# Substitutions in a minibinder against an Anaerofustis flavodoxin domain-containing protein

The binder covers a methionine-rich helical surface on a flavodoxin domain-containing protein from Anaerofustis, along with neighbouring loops that carry aromatic and polar side chains. The target sequence may represent one domain of the full protein.

Target sequence: MNKIMLIYASKHGSSKEYTDMIGNELNIKAVDIDEFDSVKKEDFDTIIFVSGVYASKINKIDKIKNVFNNFKNIIICPVGFSEYNENTKKNIESNFTEEELNKIKIFYLRGAFDYSKLSFMEKMMMNMMKKMLKKDPGEHKEMLDAFDKPISFVSKDNIKDLTTYVKEI

The starting design is a minibinder of 67 residues in three helices.

Starting sequence: SPAERSERLTRLLLALAAATLEKRPGADDQEVIDIAVTIGQILFGDAVDPAEVRRRLEETVAEVRAR

The two are predicted to dock like this:
């Protein structure tokens, strides 16, 4: 039986939602990254790290990179609100060297856009874009409506490839 | 036309980055570019090409900084 350590970097939002879904499907308890140093790592052969992507950077990935050599299987689940495509893939892979990429398996999980979670710079630039769209001819109304609603793509279907892979190793 | 719409939406992202640097000259160039690309993906989806948007943003930011 594989010994799996499931780790998350955020107590809130879509990355935590996905962590709970994965933990329930695999019947394992998740560990907060802030408690990571207190966990005995030698009892585990597999790590699953679930973390949000902000401005192309996987949050707190450096804390996990330090222990890549401790695990036989290293699975990274970046959570982002962009559609997964070749550009998203390149942006995510840019977090790693080629050597690191050879050691890991990546399963992208599409998350949620939540205006309240944006950084100061993100909020400022979103607000500036909103003002600019209001000045253009009316084709942008549906885009303007998106600013007033959280958009979530969180779904159990999105973890199926991950959980299938984990059950087969 | 789709090409004209794509160009207009791309130019909005370029204008966003330029305006951001004018308002906050001390902002980090790469952070501004990354956020502008992300905004384009959220709002405009397939109407813009993120790789082309990033390339043009890099050019626009360099031009703003050279002023």
């Amino acid at each position: 039986m594989n010994k799996i350590m499931l780790i998350y970097a955020s107590k809130h939002g879509s990355s935590k939602e996905y962590t709970d879904m994965i933990g329930n499907e695999l019947n394992i308890k998740a560990v907060d990254i802030d408690e990571f140093d207190s966990v005995k790592k030698e009892d585990f052969d597999t790590i699953i790290f679930v973390s949000g992507v902000y401005a192309s950077k996987i949050n707190k990935i450096d804390k996990i990179k330090n222990v890549f050599n401790n695990f036989k299987n290293i699975i990274i689940c970046p959570v982002g609100f962009s559609e997964y495509n070749e550009n998203t893939k390149k942006n995510i892979e840019s977090n790693f060297t080629e050597e690191e990429l050879n050691k890991i398996k990546i399963f992208y999980l599409r998350g949620a856009f939540d205006y309240s979670k944006l950084s100061f710079m993100e909020k400022m630039m979103m607000n500036m874009m909103k003002k600019m769209l209001k000045k253009d001819p009316g084709e942008h109304k549906e885009m303007l409506d998106a600013f007033d609603k959280p958009i979530s793509f969180v779904s159990k279907d999105n973890i199926k490839d991950l959980t299938t892979y984990v059950k087969e190793i | 036309s789709p090409a004209e719409r794509s160009e207009r939406l791309t130019r909005l992202l370029l204008a966003l980055a330029a305006a951001t640097l004018e308002k906050r000259p001390g902002a980090d160039d790469q952070e501004v570019i990354d956020i502008a690309v992300t905004i384009g993906q959220i709002l405009f989806g397939d109407a813009v090409d993120p790789a082309e948007v990033r390339r043009r943003l890099e050019e626009t930011v360099a031009e703003v900084r050279a002023r």

All structures here are computed models, and whether a change strengthens or weakens binding is a prediction that no experiment has checked. Each mutant is made from and compared with the reference, the best design up to that point.

## Isoleucine in place of Leu43, serine in place of Ala51

Isoleucine at 43 with serine at 51 leaves predicted binding about the same. On the binder's second helix, Leu43 rests against target Phe147, and isoleucine keeps that contact while also reaching target Met143. This greasy patch appears to accept either shape. Position 51, on the third helix, has no lasting contact in either form. The starting design remains the reference.

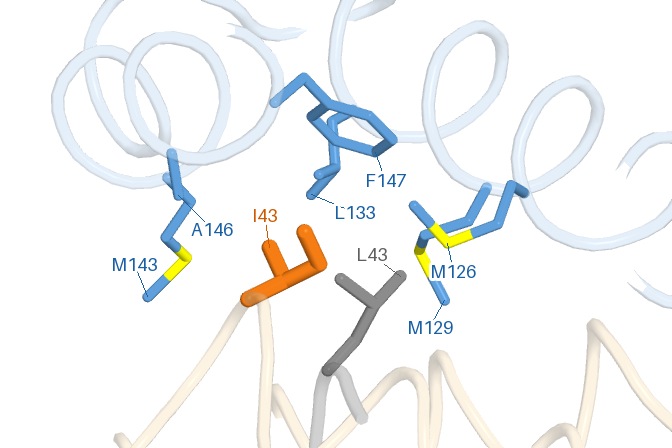
Isoleucine in place of Leu43 near target Met143 and Phe147, with the old side chain gray, the new one orange and target residues blue. The close-ups each come from a single predicted structure, whose polar contacts are dashed; the text goes by what most predictions agree on, which may be fewer bonds.

## Valine in place of Lys23, glutamate in place of Pro50

Valine at 23 and glutamate at 50 are together expected to neither help nor hurt. The shorter valine loses the contact that Lys23, on the first helix, makes with target Met124. On the third helix, Pro50 lies against target Asn87, whereas glutamate hydrogen-bonds to target Ser56 and Asn91. Loss and gain may cancel, or both may matter little. Neither substitution is kept.

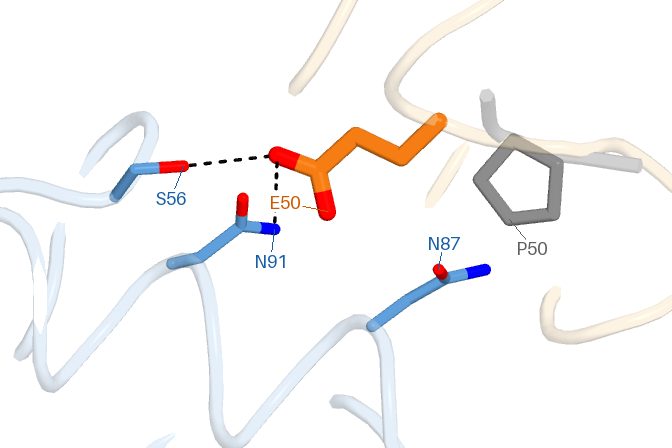
Glutamate in place of Pro50, with target Ser56, Asn87 and Asn91.

## Threonine in place of Pro50, glutamate in place of Ala51

The mutant with threonine at 50 and glutamate at 51 is a better predicted binder. Position 50 trades target Asn87 for Asn91, and Glu51 grazes target Lys90, where alanine has no steady partner. Farther away, salt bridges form between binder Arg5 and target Glu139, and between binder Asp34 and target Lys57. The benefit may come from how the whole binder sits, and neither substitution can be credited alone. Both enter the reference.

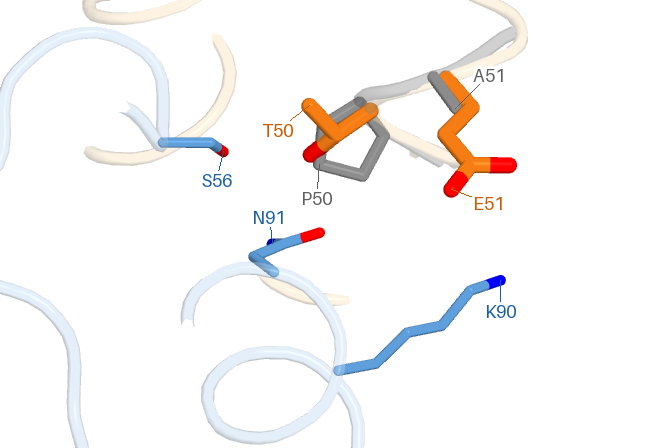
Threonine in place of Pro50 and glutamate in place of Ala51 near target Ser56, Lys90 and Asn91, with the old binder laid onto the new pose.

## Histidine in place of Gln41, tyrosine in place of Glu51

Histidine at 41 with tyrosine at 51 is predicted to diminish binding. Gln41, on the second helix, hydrogen-bonds to target Ser56, but histidine lies against target Phe153 in a shifted pose. Tyr51 finds no steady partner, and binder Asp34 loses target Ala55 and Lys57. New contacts elsewhere apparently fail to make up for the lost hold on this loop, and the reference stands.

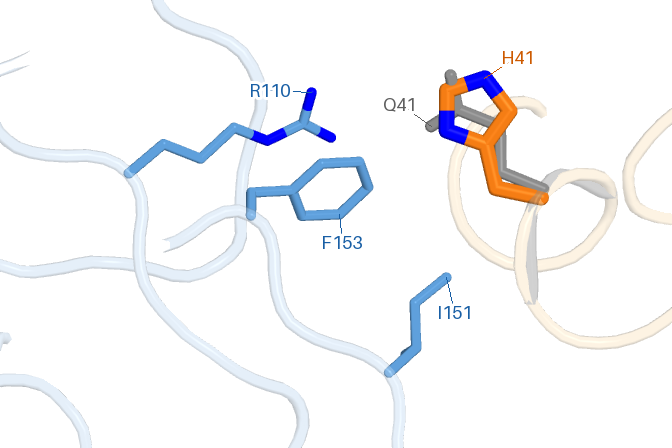
Histidine in place of Gln41 near target Arg110, Ile151 and Phe153, with the old binder superimposed on the new pose.

## Proline in place of Leu16

Proline at 16 is predicted to boost binding. This first-helix position meets target Met125, Met128, Met129 and Met132 both before and after the substitution. What changes is the surrounding helix: binder Ala15, Ala19 and Thr20 gain contacts with target Met132, Met128 and Met121, respectively. Proline usually strains a helix because it lacks a backbone amide hydrogen, but here its compact ring, or a small bend, may let the neighbours settle closer. Pro16 is carried forward.

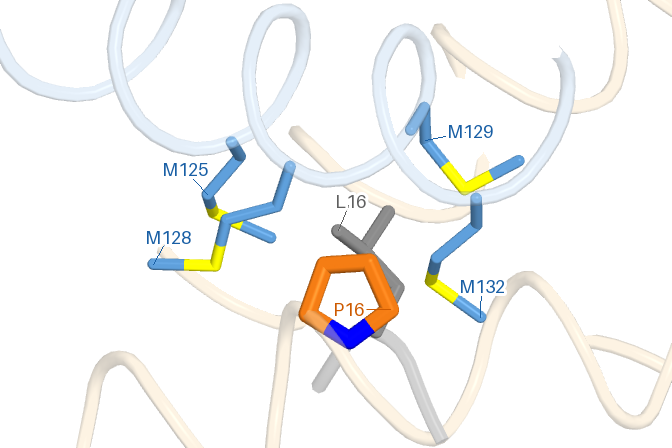
Proline in place of Leu16 among target Met125, Met128, Met129 and Met132.

## Lysine in place of Asp34

Lysine at 34 is expected to hurt badly. From the second helix, Asp34 touches target Tyr54 and Ala55 and pairs with target Lys57. Lysine exchanges these for a hydrogen bond to target Ser56, while binder Val37, Thr38 and Gln41 lose contacts with the same loop. Reversing the charge beside a target lysine probably unsettles this whole stretch. The reference keeps Asp34.

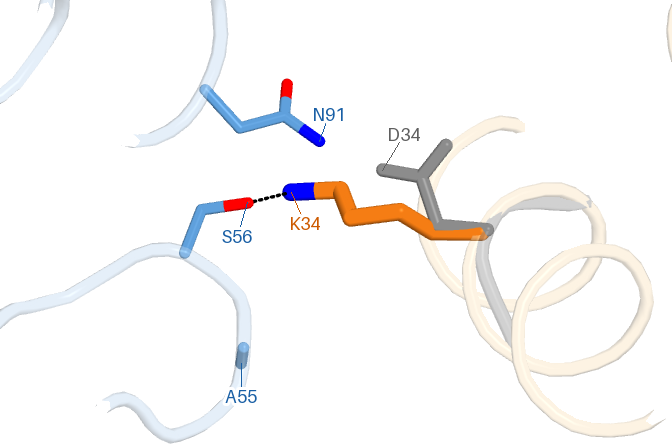
Lysine in place of Asp34 near target Ala55, Ser56 and Asn91, with the old binder laid onto the new pose.

## Methionine in place of Leu12, leucine in place of Ala17

With methionine at 12 and leucine at 17, the mutant is a far poorer predicted binder. Met12 keeps leucine's contact with target Met132 and adds target Met129 and Leu133, while position 17 still only brushes target Met125. Binder Arg8 switches from target Glu139 to Asp136, and the contacts that binder Ala15 and Thr20 gained alongside Pro16 disappear. Extra bulk at either position may disturb the seating of the first helix. Both substitutions are dropped.

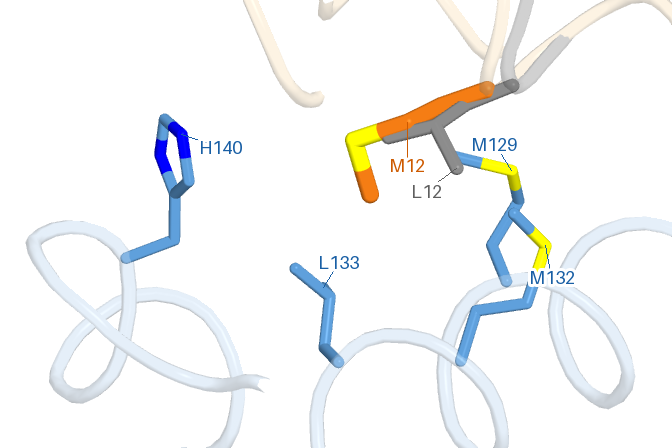
Methionine in place of Leu12, with target Met129, Met132, Leu133 and His140.

## Methionine in place of Arg54

Methionine at 54 makes no clear difference to predicted binding. Arg54, on the third helix, hydrogen-bonds to the backbone of target Ala55 but sits near the positive charge of target Lys57. Methionine only skims that alanine. Relief from repulsion plausibly offsets the lost bond, and the reference is unchanged.

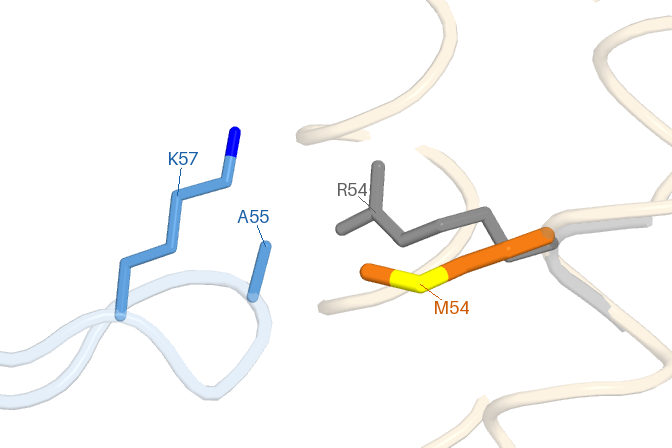
Methionine in place of Arg54 beside target Ala55 and Lys57.

## Isoleucine in place of Ala17, tryptophan in place of Thr20

Isoleucine at 17 with tryptophan at 20 is predicted to diminish binding sharply. Trp20 keeps threonine's contacts with target Met121, Met124 and Met125 and adds Met128, while Ile17 makes only glancing contacts. The pose shifts, and binder Arg8, Leu12 and Leu13 lose target Glu139, Met132 and Met129, respectively. Crowding along the first helix is again a likely cause, although neither substitution is isolated. The pair is not kept.

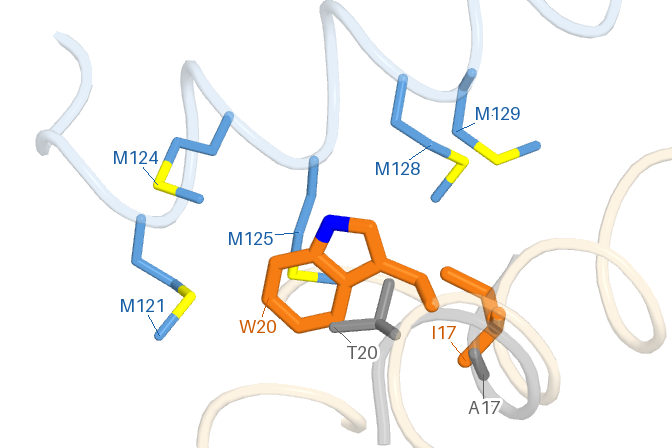
Tryptophan in place of Thr20 and isoleucine in place of Ala17 near target Met121, Met124, Met125, Met128 and Met129, with the old binder overlaid on the new pose.

## Valine in place of Leu9, glutamate in place of Arg54

Valine at 9 together with glutamate at 54 is expected to hurt. Leu9, on the first helix, reaches target Met143, and the shorter valine does not. Glu54 gives up the backbone bond to target Ala55, and binder Asp46 loses its bond to target Asn87. Because methionine at 54 loses the same backbone bond without clear cost, the cause more likely lies with the valine or the new negative charge. The reference stays as it is.

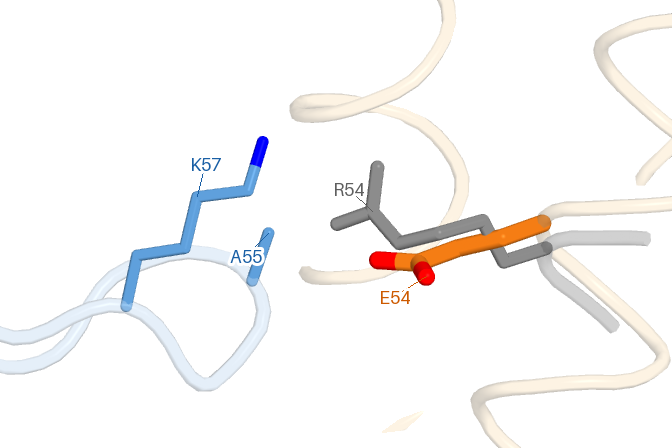
Glutamate in place of Arg54 beside target Ala55 and Lys57.

## Glutamate in place of Gln30, proline in place of Thr50

Glutamate at 30 and a return to proline at 50 give a poorer predicted binder. On the second helix, Glu30 turns a faint contact with target Lys57 into a salt bridge. Pro50 only grazes target Ser56 and Asn91, whereas threonine sits against that asparagine. The result fits a preference for threonine over proline without proving it, and shows that a new salt bridge guarantees no gain. Neither substitution is retained.

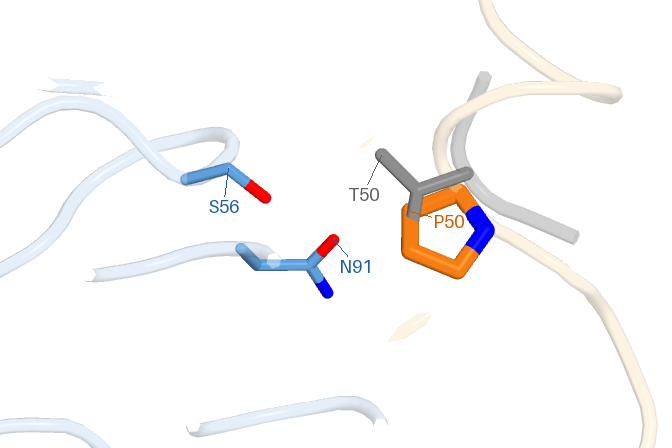
Proline in place of Thr50, with target Ser56 and Asn91.

## Alanine in place of Leu43, histidine in place of Phe44

Alanine at 43 with histidine at 44 is expected to hurt greatly. In the reference, Leu43 and Phe44 together cover target Met126, Met129, Leu133, Met143 and Phe147. Alanine reaches only target Met143, and the more polar histidine hardly meets target His140. Binder Asp46 also loses its hydrogen bonds to target Asn85 and Asn87. Poorer burial of the hydrophobic patch is the likely explanation, and the mutant is set aside.

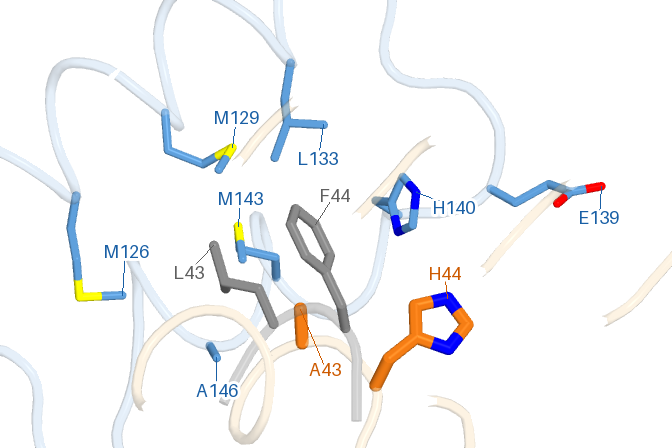
Alanine in place of Leu43 and histidine in place of Phe44, with target residues including Met126, Met129, Leu133, His140 and Met143.

## Phenylalanine in place of Ile35

Phenylalanine at 35 is predicted to diminish binding. Ile35, on the second helix, fits against target Met121, Glu122 and Met125. The ring leaves target Met121 and adds Tyr54, Leu118 and Met126, but binder Ile39 and Leu43 lose methionine contacts. The larger side chain seems to gain partners at its neighbours' expense. Ile35 stays.

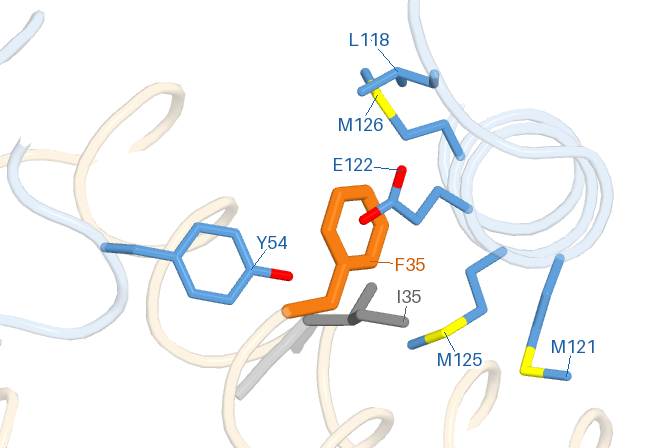
Phenylalanine in place of Ile35 among target Tyr54, Leu118, Met121, Glu122, Met125 and Met126.

## Alanine in place of Arg24

Predicted binding is essentially unchanged with alanine at 24. Arg24, in the loop after the first helix, leans on target Met124, and alanine makes no lasting contact. This peripheral interaction appears to contribute little. The reference keeps the arginine.

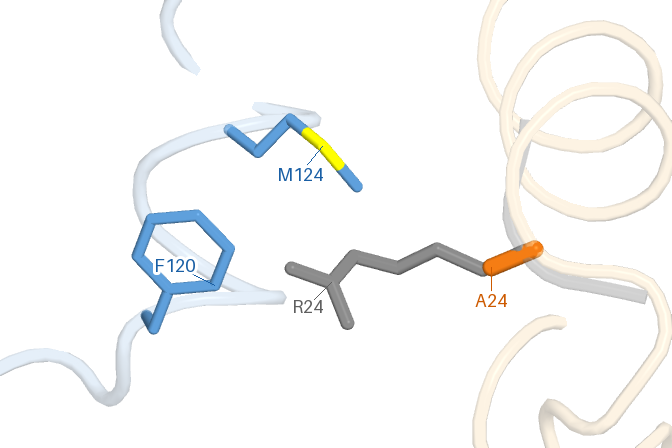
Alanine in place of Arg24 near target Phe120 and Met124.

## Asparagine in place of Thr38

Asparagine at 38 is expected to help. Like threonine at this second-helix position, it touches target Tyr54 and hydrogen-bonds to the backbone of target Ala55, but it also nestles against that alanine. The longer amide side chain may fit the loop more closely, enough to outweigh the loss of contact between binder Ile39 and target Met129. This mutant becomes the reference.

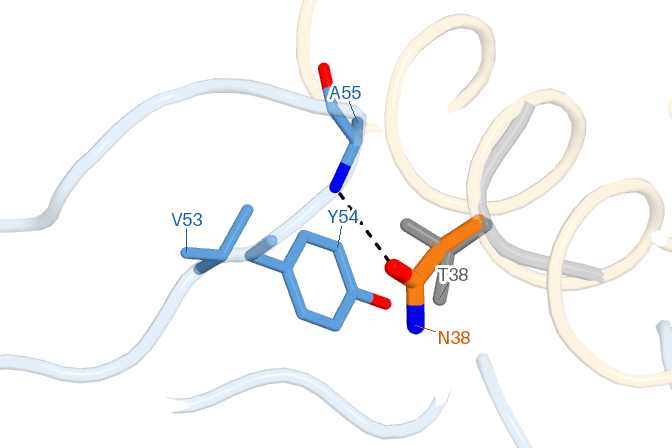
Asparagine in place of Thr38, with target Val53, Tyr54 and Ala55.

## Arginine in place of Ile35

Arginine at 35 yields a much poorer predicted binder. It keeps isoleucine's partners, adds hydrogen bonds to target Tyr54 and Ser119, and forms a salt bridge with target Glu122, so the contacts do not explain the result. One possibility is the cost of fitting a long, charged side chain against methionines. The substitution is discarded.

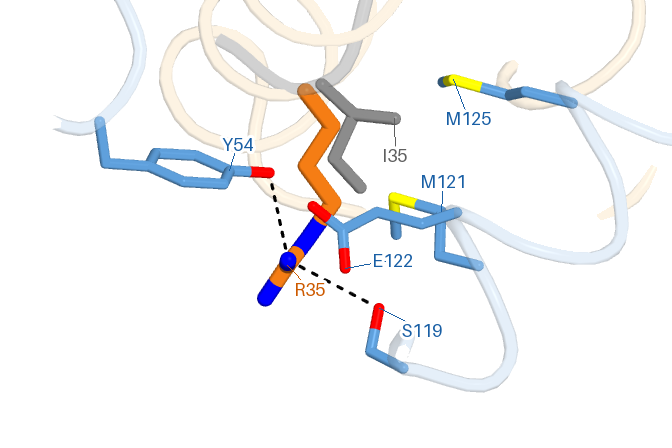
Arginine in place of Ile35 among target Tyr54, Ser119, Met121, Glu122 and Met125.

## Tyrosine in place of Val32

Tyrosine at 32 is predicted to diminish binding severely. Both side chains touch target Met125 from the second helix, but with tyrosine, binder Ala15, Pro16 and Ala19 lose target Met132, Met125 and Met128, respectively. The bulky ring may prop the first helix away from the surface. Val32 is retained.

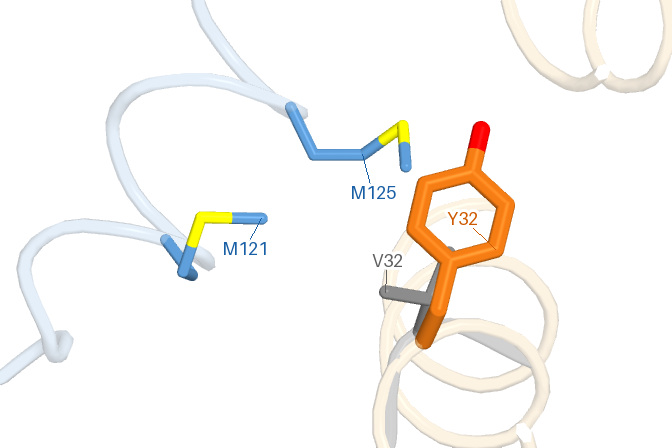
Tyrosine in place of Val32 beside target Met121 and Met125.

## The resulting design

The best design overall carries proline in place of Leu16, asparagine in place of Thr38, threonine in place of Pro50 and glutamate in place of Ala51. It is a far better predicted binder than the starting design, and its interface is modelled with confidence.

Final sequence: SPAERSERLTRLLLAPAAATLEKRPGADDQEVIDIAVNIGQILFGDAVDTEEVRRRLEETVAEVRAR

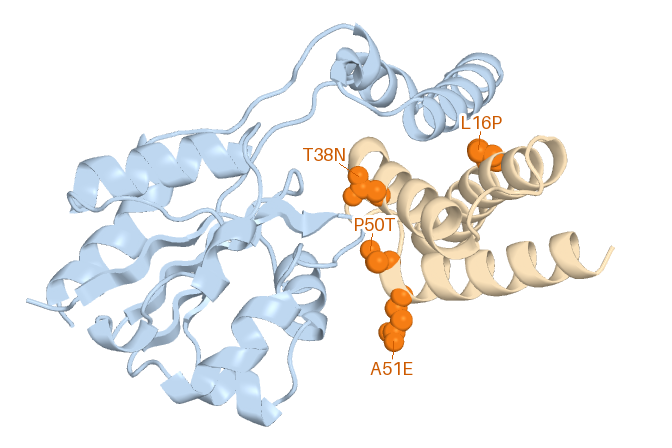
The whole final complex, with the target pale blue, the binder pale orange and the side chains that differ from the start as orange spheres.

## What this target wants from a binder

The predictions favor a close fit over the target's methionines. On the binder's first helix, that means compact residues at 15, 16, 17, 19 and 20, with proline preferred to leucine at 16. On the second, they favor modest aliphatic side chains at 32 and 35, and substantial hydrophobic ones at the 43 and 44 pair, where either leucine or isoleucine serves at 43.

Along the target stretch from Tyr54 to Lys57, the favored binder residues are polar: Asp34 for a salt bridge, and Asn38 and Gln41 for hydrogen bonds. Binder Thr50 and Glu51 are supported as a pair, and binder Arg5 and Arg8 complement target Glu139. The binder's arginines at 24 and 54 appear replaceable.

The models argue against added bulk on the first helix's contact face, aromatic rings at 32 or 35, positive charge at 34 or 35, and stripping the hydrophobic pair at 43 and 44. They often disfavor a side chain that gains contacts of its own while its neighbours lose theirs.